Designing a minibinder against a VRR-NUC domain-containing protein

Target sequence: MAEIRESKLERAASDWAEADGWLQFKFVSPGTTGVPDRLYIKNGVVVFGEWKRPGEEPTEQQYKRMKEMKKHGAIVFWWDNLADFRRDLRQAVSSR

Starting binder sequence: DEFVEKVKKALKEIAKEQGNPLLEILSEIMGRAFAYVLKLKAEDLIKKGKEEEAYKYILETFREINREYIKFLEKQ

Predicted structure:
Amino acid sequence: MAEIRESKLERAASDWAEADGWLQFKFVSPGTTGVPDRLYIKNGVVVFGEWKRPGEEPTEQQYKRMKEMKKHGAIVFWWDNLADFRRDLRQAVSSR
Amino acid sequence: DEFVEKVKKALKEIAKEQGNPLLEILSEIMGRAFAYVLKLKAEDLIKKGKEEEAYKYILETFREINREYIKFLEKQ
Repeated sequence: MAEIRESKLERAASDWAEADGWLQFKFVSPGTTGVPDRLYIKNGVVVFGEWKRPGEEPTEQQYKRMKEMKKHGAIVFWWDNLADFRRDLRQAVSSR
Repeated sequence: DEFVEKVKKALKEIAKEQGNPLLEILSEIMGRAFAYVLKLKAEDLIKKGKEEEAYKYILETFREINREYIKFLEKQ
């Protein structure tokens, strides 16, 4: 159930992002790094993101990497639901 | 970090070569931050002393983003 919902969640997110005009990219990383694997770009705004199953939180390594990315100026989120995803992307492009 | 600066310079050259506004944003505005993220993605190779493989992975990833951007424009 949770694994299927995570897949449906990411597909729904991709559909929304495409309809809302975001360029999307999924990184293929050599090895395990804890670095978010999704990239969303619109109107000069670049957002990195990691999808989790509903109710699942990032690992300590993932949190550490997200903090490191933010320190270097990256916009970084993690999501386990569509509402937060849509809000975060819309706010990112509106804030500039 | 010398590796990050090397990557940043290479990405700027690719972006100019491609004439791609998106790549220019990634290489100029996000510069060090984006190069750092790509370095983190290649970190396992770097830890194994395979810096040239890490570098190639990063440049190919950046070129792949360009290809996805072109596809994105075709849907406009």

All structures and effects on binding below are a prediction model's presumably sensible estimates, and none has been measured.

1. Q: Binder V37 touches target F48 and M69, L40 touches target V35 and R65, K47 lies near the like-charged R65, and Y69 rests on target L23. What do V37->M, L40->Y, K47->Q and Y69->E do? A: They are predicted to destabilize the complex, so the starting design remains the current lead. M37 adds target F27 and V35, and Y40 hydrogen bonds to target E68, but binder L22, L26 and K41 each lose an interaction. Those losses may outweigh the gains.

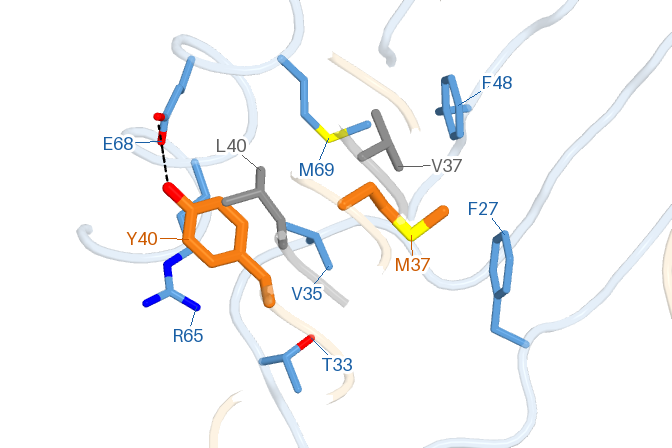
L40->Y and V37->M near target F27, V35, F48 and E68, with old side chains gray, new ones orange and target residues blue. Each close-up shows one of several predicted models, with close polar atoms joined by dashes; the description keeps to bonds found in a majority of the models.

2. Q: Binder Y57 touches target V28 and P30 and hydrogen bonds to the V28 backbone. Y69 meets target L23, and F72 covers target G21, W22 and L23. What follows from Y57->L, Y69->V and F72->Y? A: The design is predicted to bind far worse. It cannot be placed reliably on the target, so no contacts are available to explain why.

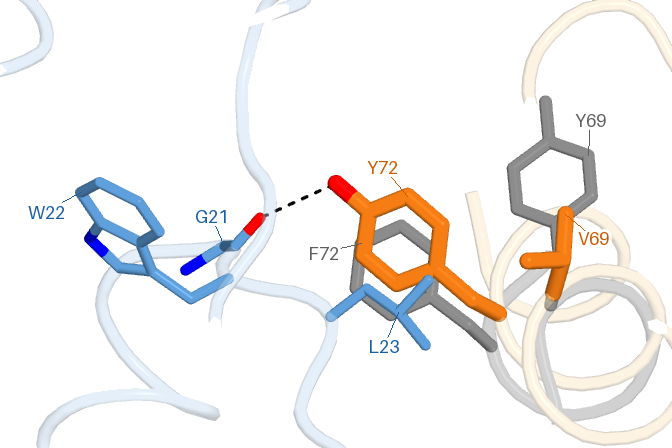
F72->Y and Y69->V beside target G21, W22 and L23.

3. Q: Binder K41 lies against target F27 and V35 and hydrogen bonds to the backbone of target V35 and P36. How does K41->M fare? A: It is predicted to stabilize the complex, and this design becomes the current lead. M41 keeps the packing and gives up lysine's hydrogen bonds, while its own backbone bonds to target S29 and T32. Methionine probably suits these nonpolar neighbors because it fits between them without burying a charge.

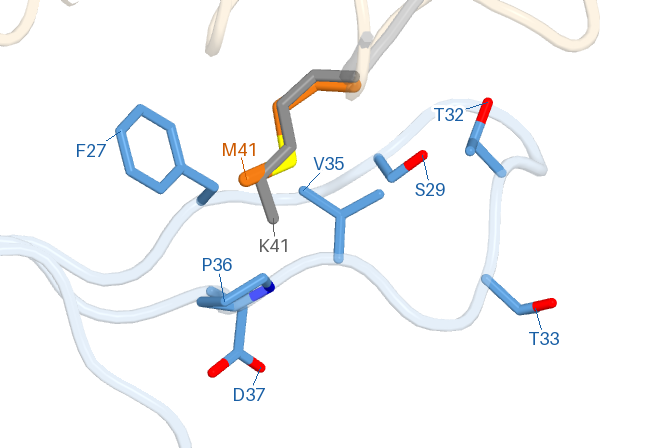
K41->M among target F27, S29, T32, V35 and P36.

4. Q: Binder A33 touches target G73 and A74, E43 bonds to target T32 and R65, L45 meets target P30, and F72 covers target G21 to L23. What happens with A33->G, E43->Y, L45->I and F72->H? A: Predicted binding is far worse. G33 and the new histidine hydrogen bond to the target backbone, and I45 still meets P30, but Y43 has no lasting partner. Losing the salt bridge from E43 to target R65 may contribute.

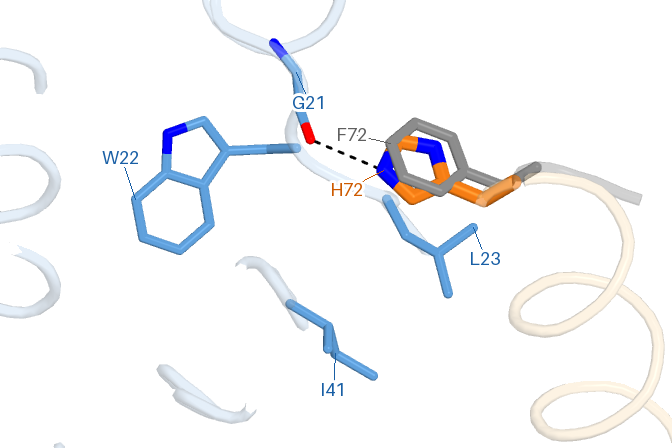
F72->H near target G21, W22 and L23.

5. Q: Binder L40 contacts target T32, V35 and M69, A42 grazes target P30 and T32, E43 pairs with target R65, and E64 lies on target F25. What about L40->K, A42->G, E43->D and E64->D? A: The set is predicted to destabilize the complex greatly. D64 retains F25, but G42 and D43 make no consistent contact, and K40 brings a positive charge beside R65. Repulsion and a missing salt bridge are plausible causes, and glycine may also loosen the helix.

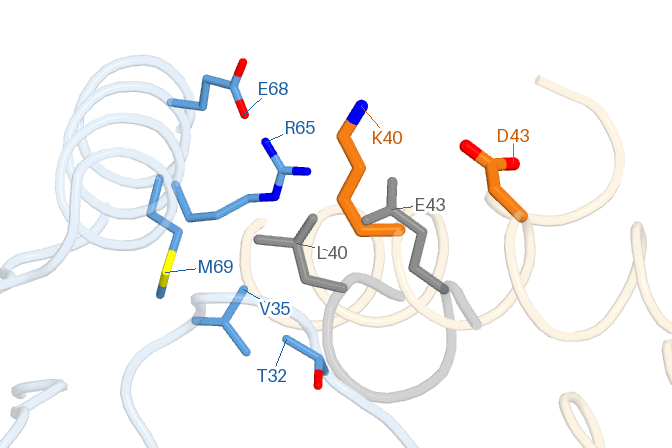
L40->K and E43->D near target T32, V35 and R65.

6. Q: In the current lead, Y69 on the binder's third helix touches target L23 and I41. What does Y69->V do alone? A: This design is predicted to bind much worse. V69 reaches only L23, and farther away binder E43 and D44 lose their backbone hydrogen bonds to target T32. A large ring seems to bridge these nonpolar strand residues and help seat the binder in a way that valine cannot.

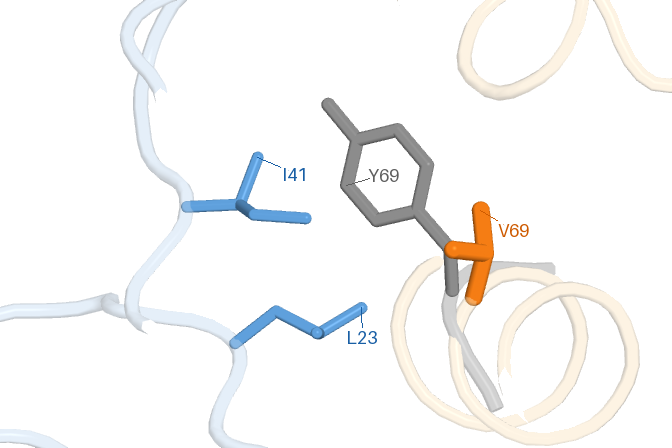
Y69->V beside target L23 and I41.

7. Q: Binder L38 rests on target F27, L40 contacts target T32, V35 and M69, and E64 touches target F25. How do L38->A, L40->M and E64->Y affect the complex? A: They are predicted to destabilize it strongly. M40 extends to target R65 and E68 and Y64 stays on F25, but A38 falls short of F27, and binder D44 lets go of T32. Thinner nonpolar cover over F27 may be part of the cost.

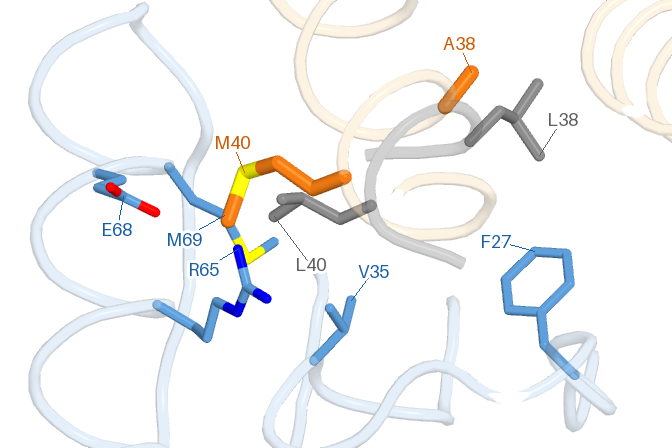
L40->M and L38->A near target F27, V35, R65 and M69.

8. Q: Binder Y36 lies along target E68, M69 and H72, hydrogen bonding to E68. A42 brushes target P30 and T32, E43 pairs with target R65, and F72 covers target G21 to L23. What comes of Y36->V, A42->P, E43->D and F72->Y? A: Far worse binding is predicted. The binder shifts on the target, V36 loses E68, D43 disengages, and Y72 only skims G21. P42 touches T32, but proline may distort the helix, though its effect is not isolated here.

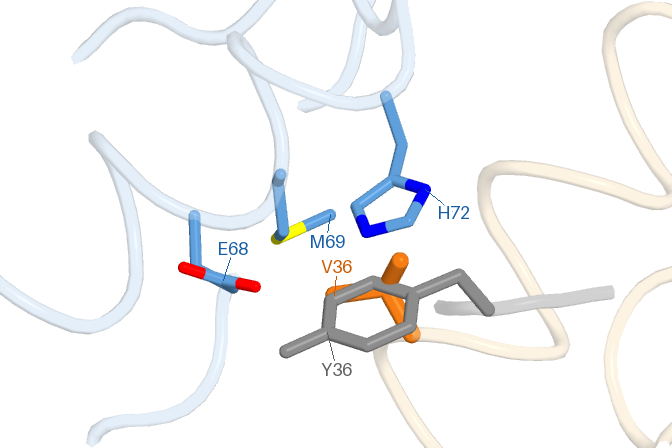
Y36->V beside target E68, M69 and H72.

9. Q: Binder Y36 contacts target E68, M69 and H72, M41 sits against target F27 and V35, E43 pairs with target R65, and I65 touches target F25, F27 and L39. What do Y36->F, M41->K, E43->Q and I65->M do? A: The design is predicted to bind worse. F36 loses M69 and the bond to E68, M65 loses F27, and Q43 holds R65 by a hydrogen bond in place of a salt bridge. K41 regains its bonds to the target backbone, yet design 3 suggests lysine is part of the penalty.

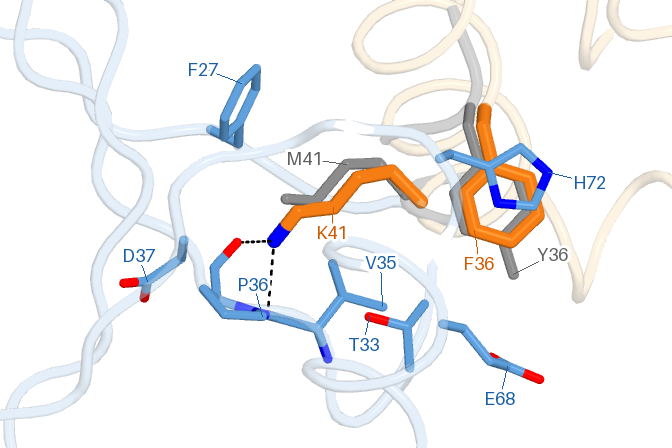
M41->K and Y36->F near target F27, V35, P36, E68 and H72.

10. Q: Binder L40 touches target V35 and M69, and its backbone bonds to target T32. What is the effect of L40->N? A: Predicted binding is essentially unchanged, and the current lead keeps leucine. N40 retains only the contact with M69. This suggests that a large nonpolar side chain is not essential here, despite the position's place in the interface.

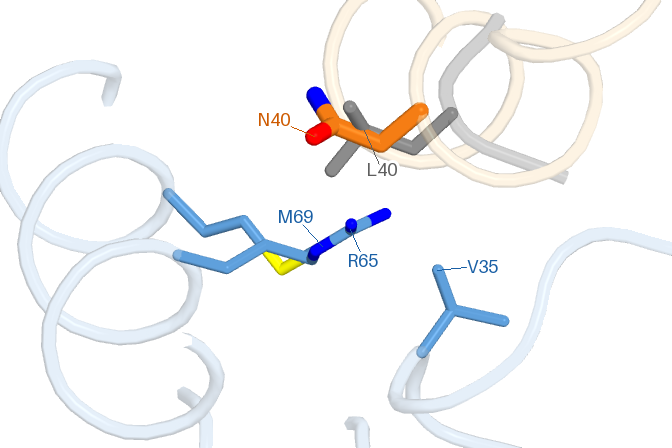
L40->N beside target V35, R65 and M69.

11. Q: Binder Y36 contacts target E68, M69 and H72, and L40 meets target T32, V35 and M69. On the third helix, Y57 holds target V28 and P30, and T61 touches target F25 and F27. How do Y36->H, L40->S, Y57->T and T61->K fare? A: They are predicted to destabilize the complex severely. No dependable binding arrangement emerges, leaving the cause unresolved. Design 2 also replaces Y57 and behaves likewise, which hints at an anchoring role.

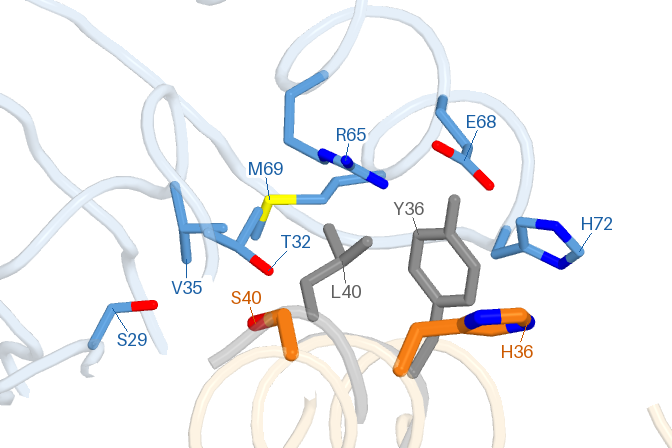
L40->S and Y36->H near target V35, R65, E68, M69 and H72.

12. Q: Binder L22 grazes target I41, M30 touches target V46, and Y36 lies on target E68, M69 and H72 with a hydrogen bond to E68. What follows from L22->E, M30->N and Y36->F? A: The design is predicted to bind better and becomes the current lead. N30 keeps V46 and bonds to the backbone of target G44, F36 keeps the ring's packing without the hydrogen bond, and E22 has no regular partner. The new bond to the target loop may help, but no substitution can be credited separately.

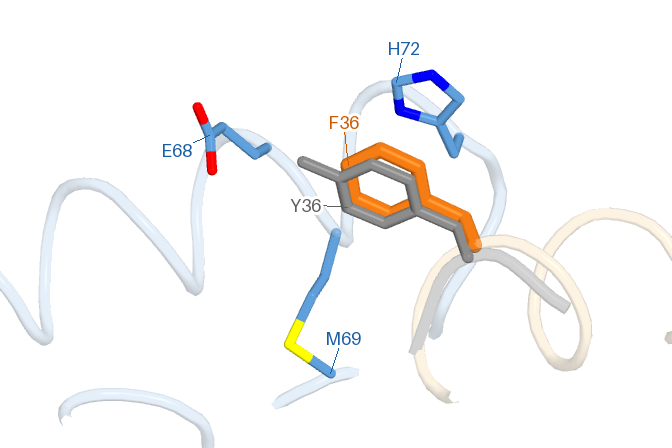
Y36->F beside target E68, M69 and H72.

13. Q: Binder M41 rests against target F27 and V35, with its backbone bonded to target T32. What does M41->Y do? A: It is predicted to destabilize the complex. Y41 adds contacts with target S29 and P36 and bonds to the P36 backbone, but binder E43 and D44 lose their bonds to T32. The rigid ring may disturb the fit against this loop, which a flexible methionine accommodates.

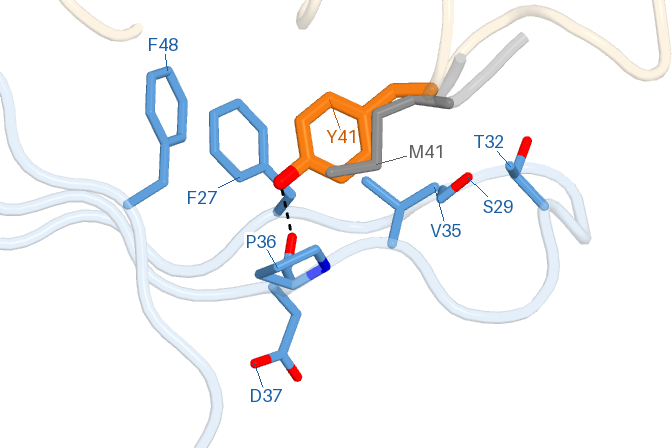
M41->Y among target F27, S29, T32, V35 and P36.

14. Q: Binder N20, L23 and I29 have no persistent contact with the target, while A33 touches target A74. What happens with N20->H, L23->V, I29->K and A33->Q? A: Together they are predicted to stabilize the complex, and all pass into the current lead. Q33 lies against target G73 and A74 and hydrogen bonds to the G73 backbone. K29 just brushes target G44, and H20 and V23 stay out of the interface. Glutamine's reach to the loop is a plausible contributor, though it is not tested alone.

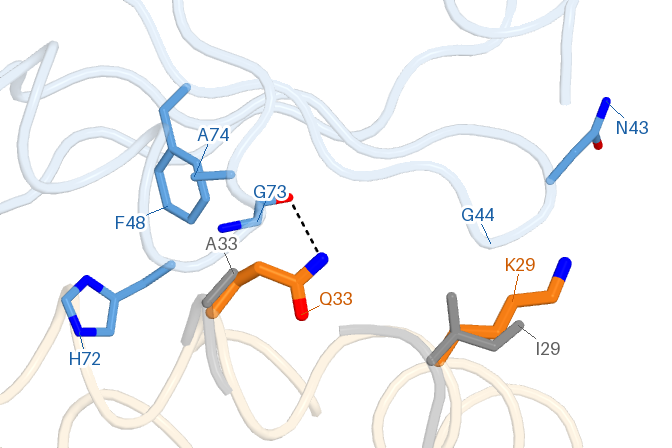
A33->Q and I29->K near target G44, G73 and A74.

15. Q: Binder L26 touches target I41, G44 and V46, N30 bonds to the G44 backbone and touches V46, and E64 lies on target F25. What about L26->F, N30->P and E64->G? A: The design is predicted to bind far worse. F26 loses the leucine's contacts, while P30 and G64 only graze their partners. Proline cannot donate asparagine's hydrogen bond, and both proline and glycine tend to weaken helices, so packing and shape may suffer together.

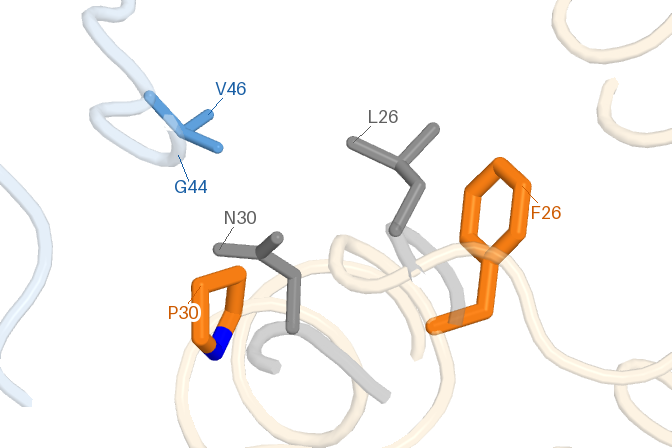
L26->F and N30->P near target G44 and V46, with the old binder laid onto the new pose.

16. Q: Binder V37 touches target F48 and M69, A42 skims target P30 and T32, E43 bonds to target T32 and R65, and Y69 spans target L23 and I41. What do V37->M, A42->F, E43->D and Y69->R do? A: They are predicted to destabilize the complex greatly. M37 adds target F27 and V35 and D43 keeps the salt bridge, but F42 finds no partner, R69 loses I41, and binder L26 leaves its patch. Given design 6, removing Y69 probably contributes.

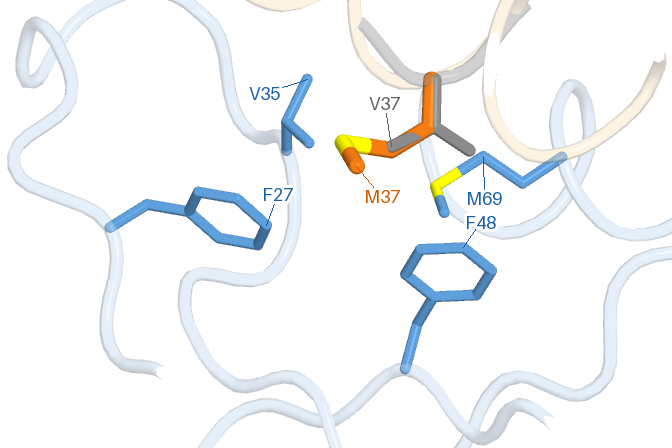
V37->M among target F27, V35, F48 and M69.

17. Q: Binder V23 has no regular target partner, K29 brushes target G44, M41 sits against target F27 and V35, and Y69 spans target L23 and I41. How do V23->L, K29->I, M41->K and Y69->L fare? A: Binding is predicted to be worse. Binder L23 and I29 make no lasting contact, K41 hydrogen bonds to target S29, V35 and P36, and L69 misses I41. The returning charge and the lost ring are likely costs, in line with designs 3 and 6.

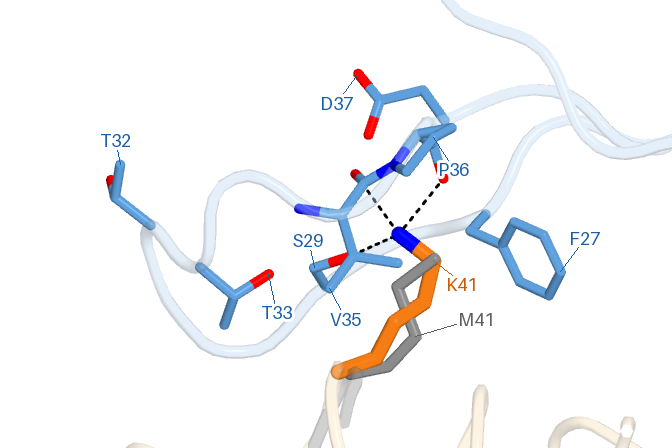
M41->K among target F27, S29, V35 and P36.

The best design overall is design 14, which is predicted to bind far better than the start. It carries K41->M from design 3, then L22->E, M30->N and Y36->F from design 12, and its own N20->H, L23->V, I29->K and A33->Q.

Final binder sequence: DEFVEKVKKALKEIAKEQGHPEVEILSEKNGRQFAFVLKLMAEDLIKKGKEEEAYKYILETFREINREYIKFLEKQ

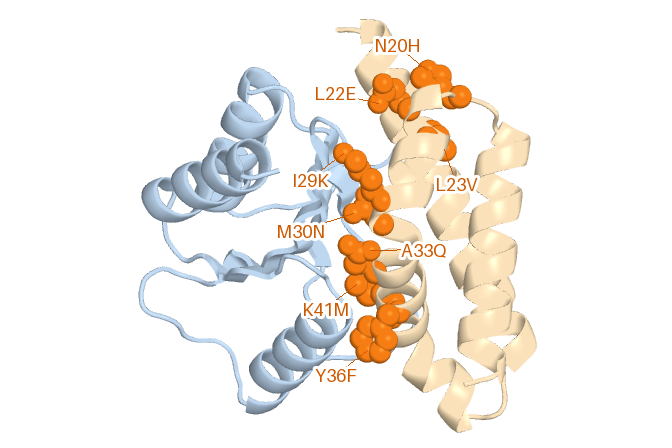
The final complex, with the target pale blue, the binder pale orange and side chains that differ from the start as orange spheres.

The predictions favor a largely nonpolar face formed by the binder's second and third helices. Binder L26, F34, V37, L38, T61 and I65 cover target F25, F27, L39, I41, V46 and F48, flanked by binder Y57 at target V28 and P30 and binder F72 at target W22 and L23. The clearest preferences are for flexible, uncharged methionine at binder position 41, over lysine or tyrosine, and for keeping tyrosine at 69. Position 40 accepts either leucine or asparagine.

Less certainly, because the evidence comes from grouped substitutions, the predictions favor amide side chains at binder 30 and 33 that bond to the target backbone at G44 and G73, a phenylalanine or tyrosine ring at 36, and glutamate at 43 facing target R65. On the same footing, they argue against proline or glycine in the contact helices, added positive charge beside target R65, and smaller side chains in place of binder L38 or Y57. Extra local contacts do not ensure better predicted binding, particularly when the binder loses its hold on the target loop around T32.